# Minibinder variants against an AbiEi antitoxin

Target, an AbiEi antitoxin (type IV toxin-antitoxin system) transcriptional regulator from unclassified Elusimicrobiota, possibly a single domain: MSKNRTASEKLFEIAESQQGYFTYKQALSAGYYRDAAHFHAKSGEWLRVKRGIYRLARFPVSERPDLVLWSLWSTDRGGEVQGVYSYQTALAFYEVTDANPAKLHMTVPLKFRKFHSPPKGIVLHRAELKESEIRKQQGYCVTTPLKTLQDMFSAQLMDANEIKLAAKQAVRLGIMTPTEADTVSSLKND

Starting minibinder, 65 residues: MDPFEGMSREELYRLFEKDFTEEFRRRHPGYSEEEFQDVLVDQAEWFLFALYFKEPFDLEAFFDQ

The two are predicted to dock like this:
């Protein structure tokens, strides 16, 4: 393999891992010049979906573009995504309850900093998540079903009976093991 | 209104790299150098995109971000 991948090849690899979406900073890191975005947007090759965020036009629109977009918003200076969808958003993602939150709930590390206020429509939760509590998707992450139910119980947003029902549904859907369901169904207010 | 009417592309790049950056630093003395550089990438994308697509551009909003 040649040692010199082109900027477009590097960007394609980045975008492919994120359902065709990428940030302006990611394009710069791939080797594009600072004014390349407007040139490629003019040509229609790059579709600007928000300030600083683009999609390669050849990729189809994802089923949940909002999840990819706001995950990309949470990148640090090194281009690493920091946010993990959680709480009501993860509940809705897994379809284990009737949750339909008006805002996206996202957990970020305690040290997470952004210059701008969180976008309208994002609720940030600050916590350190273990790798075992994170389930990776294409272009974003979600807390595991177990961690999601633990968070909802700890925040007093679901009571023990609601947790048991959601856990049974999660097992029925094949997204939680019976052992995990037993763990979360044994949660107590004590 | 286009506050940049009549300026060449090279003139606009020089304006951003020098005058806009200096004004942005002046308005945000509490930012670390790393914070400035991170924000400047976002502001450059905003400026260049607005310039190229002739979008309305509010200089005060730009510097207050």
């Amino acid at each position: 393999m040649s040692k010199n991948r082109t900027a477009s090849e590097k960007l394609f690899e980045i975008a492919e891992s994120q359902q065709g979406y990428f940030t302006y900073k990611q394009a710069l890191s791939a080797g594009y010049y600072r004014d390349a975005a407007h040139f490629h947007a003019k040509s229609g090759e790059w579709l600007r979906v928000k300030r600083g965020i683009y999609r390669l036009a050849r990729f189809p629109v994802s089923e949940r573009p909002d999840l990819v977009l706001w995950s990309l918003w949470s990148t640090d200076r090194g281009g690493e995504v920091q946010g993990v969808y959680s709480y009501q958003t993860a509940l809705a993602f897994y379809e284990v309850t009737d949750a339909n939150p008006a805002k996206l709930h996202m957990t970020v590390p305690l040290k997470f900093r952004k210059f701008h206020s969180p976008p309208k429509g994002i609720v940030l939760h600050r916590a350190e998540l273990k790798e075992s509590e994170i389930r990776k998707q294409q272009g974003y992450c979600v807390t595991t079903p177990l961690k999601t139910l633990q968070d909802m119980f700890s925040a007093q947003l679901m009571d023990a009976n609601e947790i048991k029902l959601a856990a049974k549904q999660a097992v029925r859907l094949g997204i939680m093991t019976p052992t995990e369901a037993d763990t979360v169904s044994s949660l107590k207010n004590d | 209104m286009d506050p940049f009417e009549g300026m060449s592309r090279e003139e606009l790049y020089r304006l951003f790299e020098k005058d806009f950056t200096e004004e942005f630093r002046r308005r945000h003395p509490g930012y670390s150098e790393e914070e400035f550089q991170d924000v400047l990438v976002d502001q450059a994308e905003w400026f260049l995109f607005a310039l190229y697509f002739k979008e309305p551009f509010d200089l005060e909003a730009f510097f207050d971000q």

The target site mixes basic residues (K25, R34, R48, R51, R77) with aromatic ones (Y24, H38, Y54, F115). The binder meets it mainly through helix 2. All structures and effects here come from comparing computed models, and none is measured.

## Helix 2 and the C-terminus

Q: Binder F49 rests on target A41, R48 and Y54, and binder F53 on target H38, A41 and K42. What does F49I+F53D do?

A: Predicted binding is far stronger, and both edits carry forward. The new side chains only graze the target, but the binder shifts, bringing its F24 and H28 onto target F115. That repositioning may explain the gain.

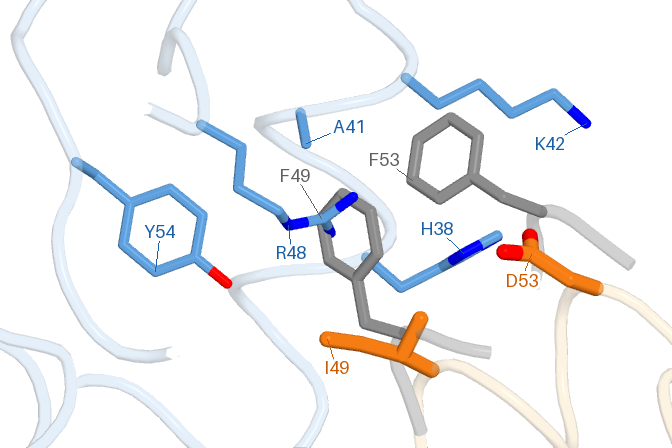
F49I+F53D near target H38, A41, R48 and Y54, with old side chains gray, new ones orange and target residues blue. Each close-up shows one of several predicted models, with close polar atoms joined by dashes; the text counts only contacts that most of the models share.

Q: Binder D42 forms a salt bridge with target K25, while binder W46 lies against target R51. How does D42S+W46D fare?

A: It is computed to be very unfavorable and is dropped. No reliable binding arrangement emerges, plausibly because a charge pair and a broad packing surface vanish together.

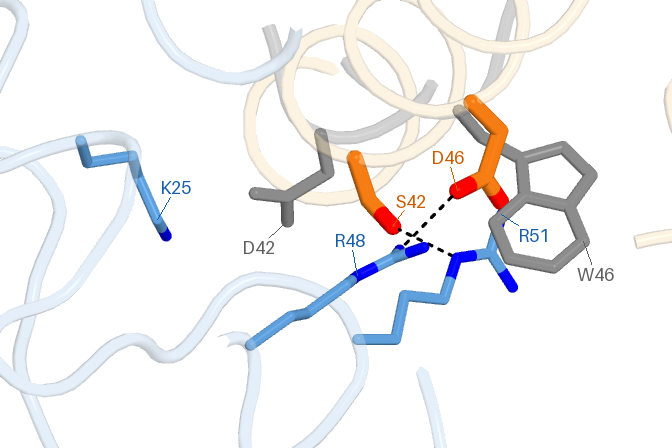
D42S+W46D beside target K25, R48 and R51.

Q: Binder D38 pairs with target K25 and touches target R77, and binder Q65 meets target H116. What about D38L+Q65K?

A: The variant is predicted to bind far worse, with no dependable placement. Removing an acid and adding a base probably suits this positive surface poorly.

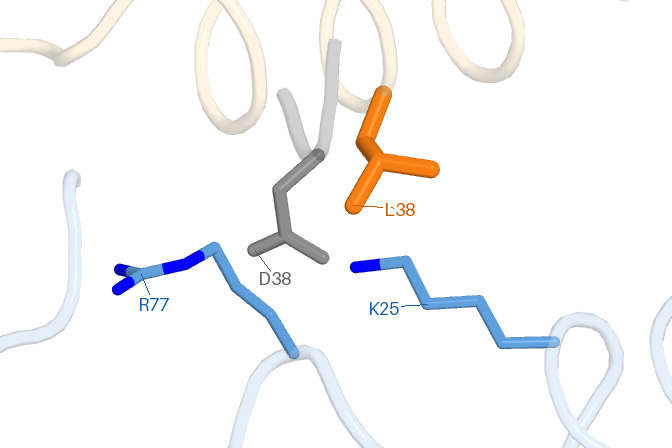
D38L, laid onto the earlier design's pose, near target K25 and R77.

## The flanking helices and the central contacts

Q: Binder Y13 touches target R34, binder L48 meets target R34 and D35, and binder F62 lies on target F115 and H116. What follows from Y13Q+L48W+F62H?

A: It underperforms the best design so far in silico. Binder Q13 and W48 keep the same partners, but H62 loses both the packing and a backbone hydrogen bond with target H116, which may contribute.

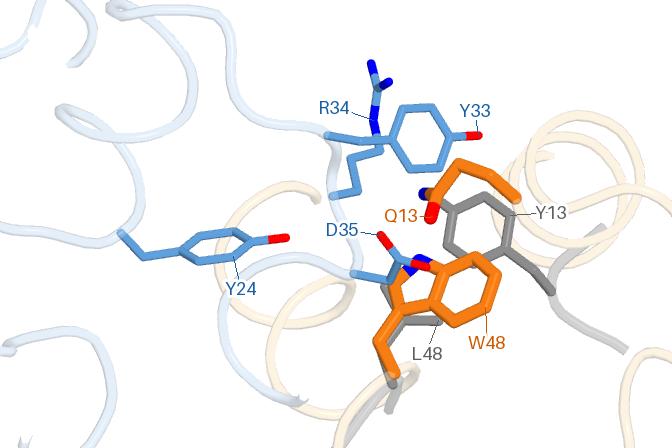
Y13Q+L48W around target Y24, Y33, R34 and D35.

Q: Binder E45 sits against target Y24 and Y54, hydrogen bonding to the latter. What does E45V do?

A: This single edit is predicted to be severely damaging, leaving the binder's position uncertain. Valine presumably lacks the reach and the carboxylate this spot needs.

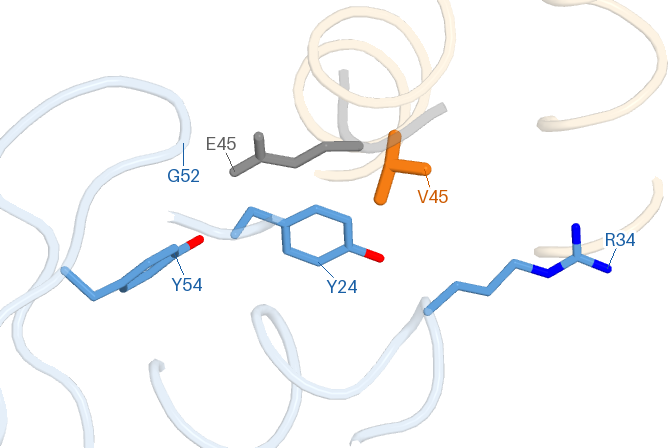
E45V near target Y24, G52 and Y54.

Q: Binder S32 has no lasting target contact, binder I49 grazes target R48 and Y54, and binder Q65 touches target H116. How does S32P+I49W+Q65E compare?

A: It is predicted to bind better and becomes the best design so far. Binder W49 covers target H38, A41 and R48 and hydrogen bonds to target Y54. Binder E65 adds a salt bridge to target R51 and a hydrogen bond to target H116. The larger ring and added acid may both help, though no edit is isolated.

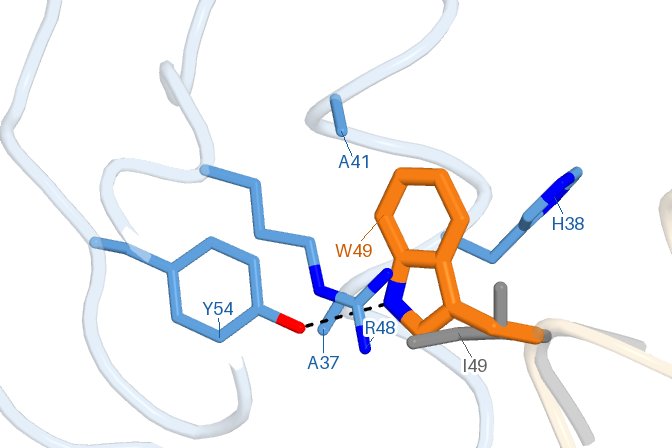
I49W among target H38, A41, R48 and Y54.

Q: Binder W46 leans on target R51, and binder L48 on target R34 and D35. What happens with W46D+L48D?

A: Predicted binding is far weaker. Salt bridges do form, from binder D46 to target R48 and R51 and from binder D48 to target R34. They apparently cannot replace nonpolar bulk, and binder E45 also loses its packing against target R51 and G52.

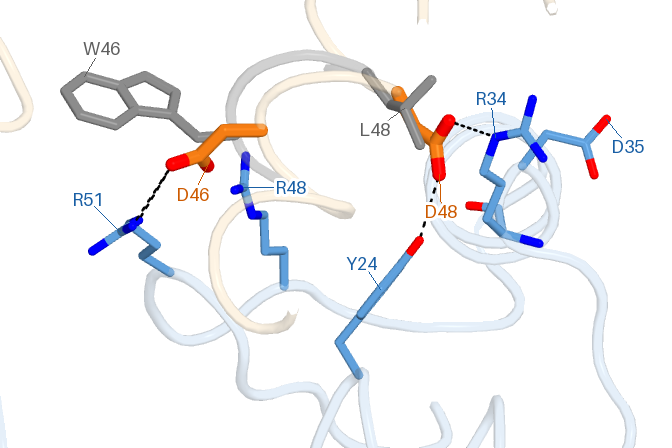
W46D+L48D facing target R34, R48 and R51.

Q: Binder E35 touches target R113, and binder W46 target R51. What is the effect of E35S+W46Y?

A: The pair is computed to be strongly unfavorable. Binder S35 hydrogen bonds to target R113, and binder Y46 contacts target Y24 and R51. However, the binder moves and its D53 loses a hydrogen bond to target H38, at best a partial explanation.

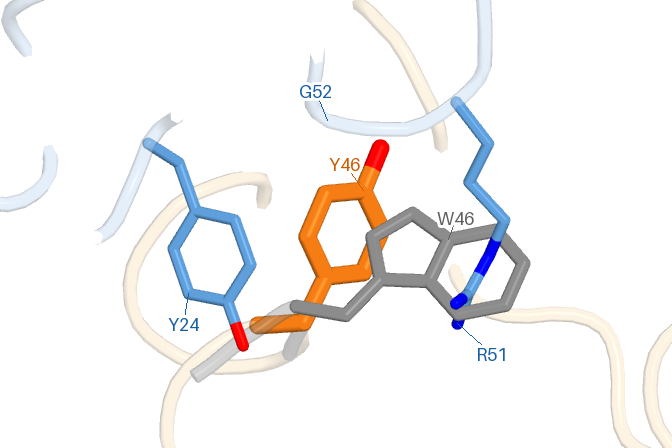
W46Y near target Y24, R51 and G52, with the old binder laid onto the new pose.

## Helix 1 and the surroundings of target R34

Q: Binder L12 makes no consistent contact with the target. Does L12A matter?

A: It outperforms the best design so far in silico and is kept. Binder A12 also stays clear of the target, so the contacts do not explain the gain.

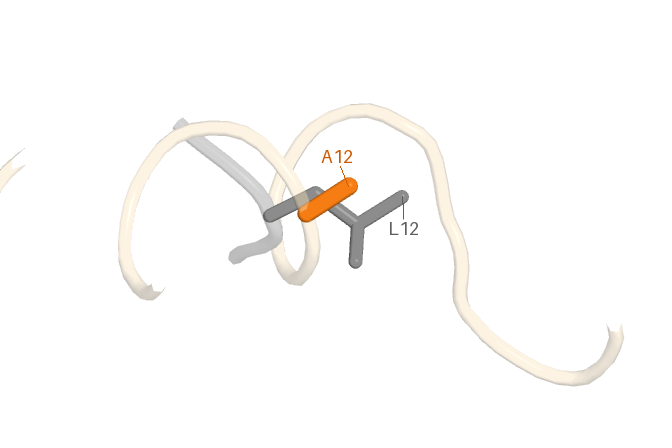
L12A, with no target residue close enough to draw.

Q: Binder L48 touches target R34, and binder E65 hydrogen bonds to target H116. How does L48Q+E65K fare?

A: Far weaker binding is predicted. Binder Q48 hydrogen bonds to the target backbone at R34, A37 and H38, but binder K65 sits near target R51. Repulsion between those positive charges may outweigh the new bonds.

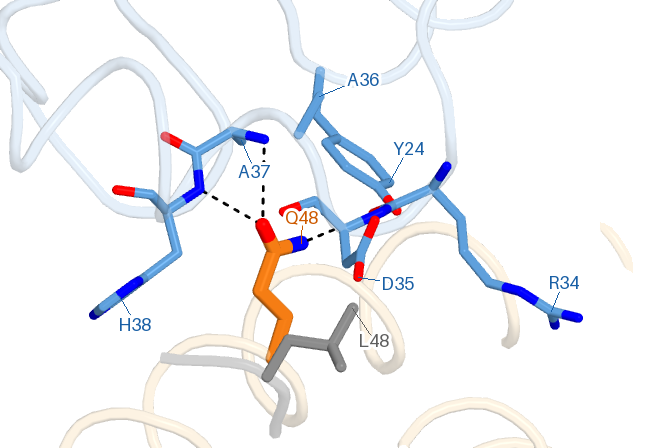
L48Q beside target R34, D35, A37 and H38.

Q: Binder Y13 lies against target R34. What does Y13A do?

A: It is predicted to be highly damaging. That contact disappears, as do salt bridges from binder E10 to target R34 and from binder D38 to target K25. The ring may hold the arginine in place and help seat the binder.

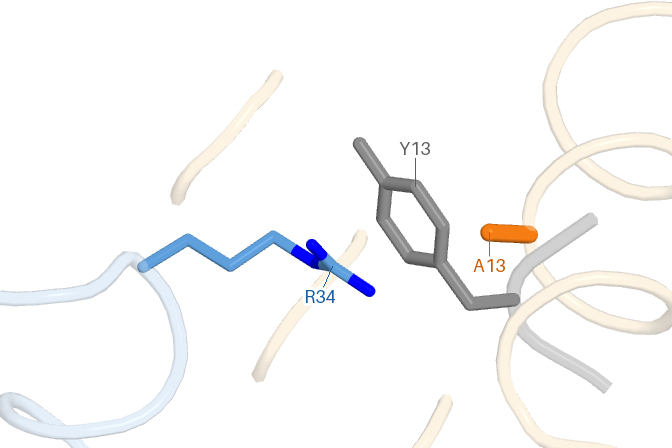
Y13A next to target R34.

Q: Binder Y13 contacts target R34, binder V39 brushes target F115, and binder E65 hydrogen bonds to target H116. What about Y13Q+V39K+E65H?

A: This variant underperforms badly in silico. Binder Q13 still meets target R34, while binder K39 and H65 only skim target H116. Binder F24 and H28 leave target F115, so the cost may be spread across several losses.

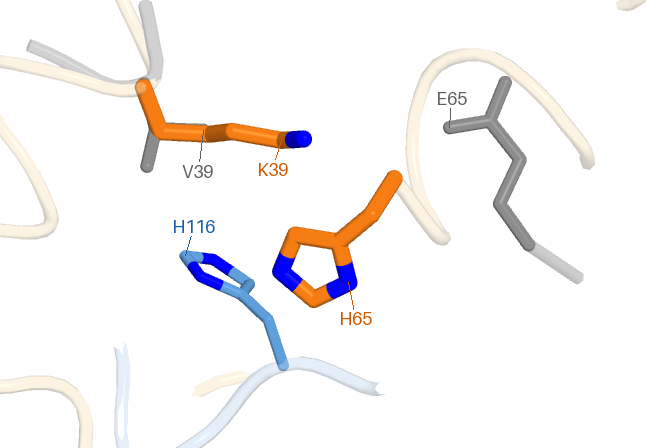
V39K+E65H near target H116, with the old binder laid onto the new pose.

## Along helix 2

Q: Binder E35 lightly touches target R77 and R113, and binder V41 rests on target Y24 and K25. What does E35Y+V41I change?

A: The edits are predicted to be tolerated, leaving the outcome about the same, and are not kept. Binder I41 retains its partners, and binder Y35 meets target R113 and hydrogen bonds to the backbone of target K111. Losing the salt bridge from binder E34 to target R77 may offset these additions.

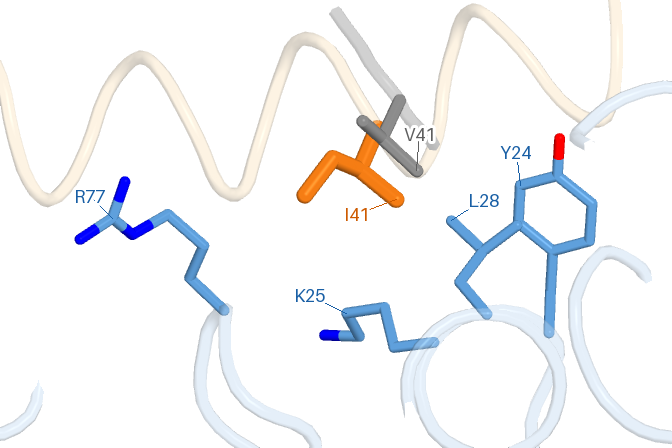
V41I near target Y24, K25 and L28.

Q: Binder E34 pairs with target R77, binder V39 grazes target F115, and binder E45 makes polar contacts with target R48, G52 and Y54. How does E34L+V39S+E45G compare?

A: It is predicted to bind far worse, and the binder cannot be placed with confidence. Given E45V, losing that glutamate could suffice, though the other edits may contribute.

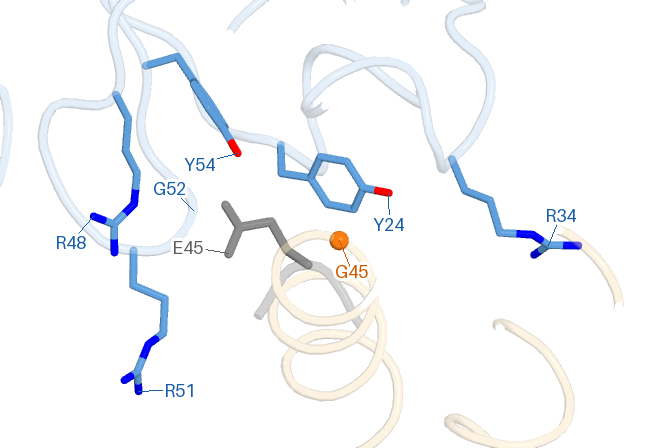
E45G among target Y24, R48, R51, G52 and Y54.

Q: Binder Y52 hydrogen bonds to target D35 and touches target H38, while binder E65 hydrogen bonds to target H116. What does Y52F+E65D do?

A: The result is computed to be very unfavorable. Both residues keep their packing but lose those hydrogen bonds, suggesting that the hydroxyl, the longer acid or both matter.

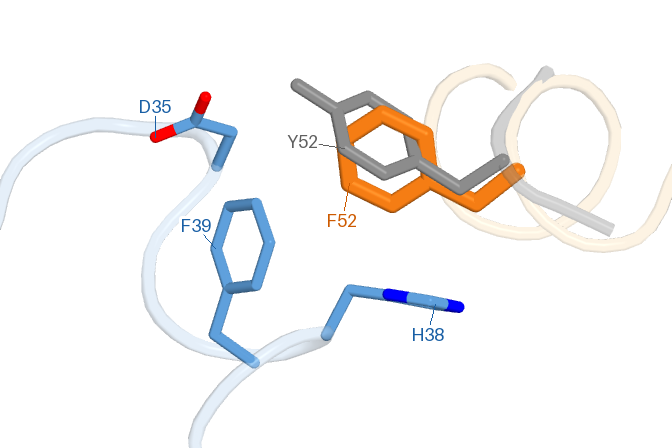
Y52F beside target D35, H38 and F39.

## What the target wants

The best design overall carries L12A+S32P+F49W+F53D+Q65E and is predicted to bind far better than the start.

Its sequence: MDPFEGMSREEAYRLFEKDFTEEFRRRHPGYPEEEFQDVLVDQAEWFLWALYDKEPFDLEAFFDE

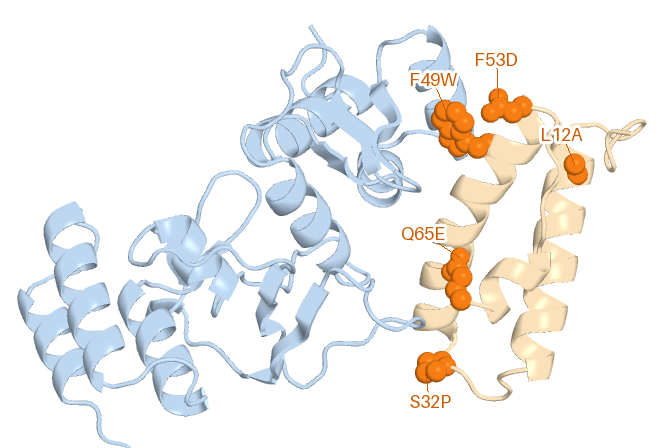
The final complex, with the target pale blue, the binder pale orange and side chains that differ from the start as orange spheres.

The predictions favor an acidic helix 2 supported by aromatic packing. Single edits give the clearest evidence for binder E45, which reaches target R48, G52 and Y54, and for binder Y13 against target R34.

Combined edits point less firmly to binder D38 and D42 for target K25, binder W46 for target R51, and binder L48 for target R34. They also favor binder W49, Y52 and D53 around target H38, and binder F62 and E65 at target H116. Binder positions 35 and 41 appear more forgiving.

The predictions argue against removing the anchoring acids, adding lysine near target R51, trading the bulky binder residues at 46 and 48 for aspartates, or trimming side chains that make hydrogen bonds.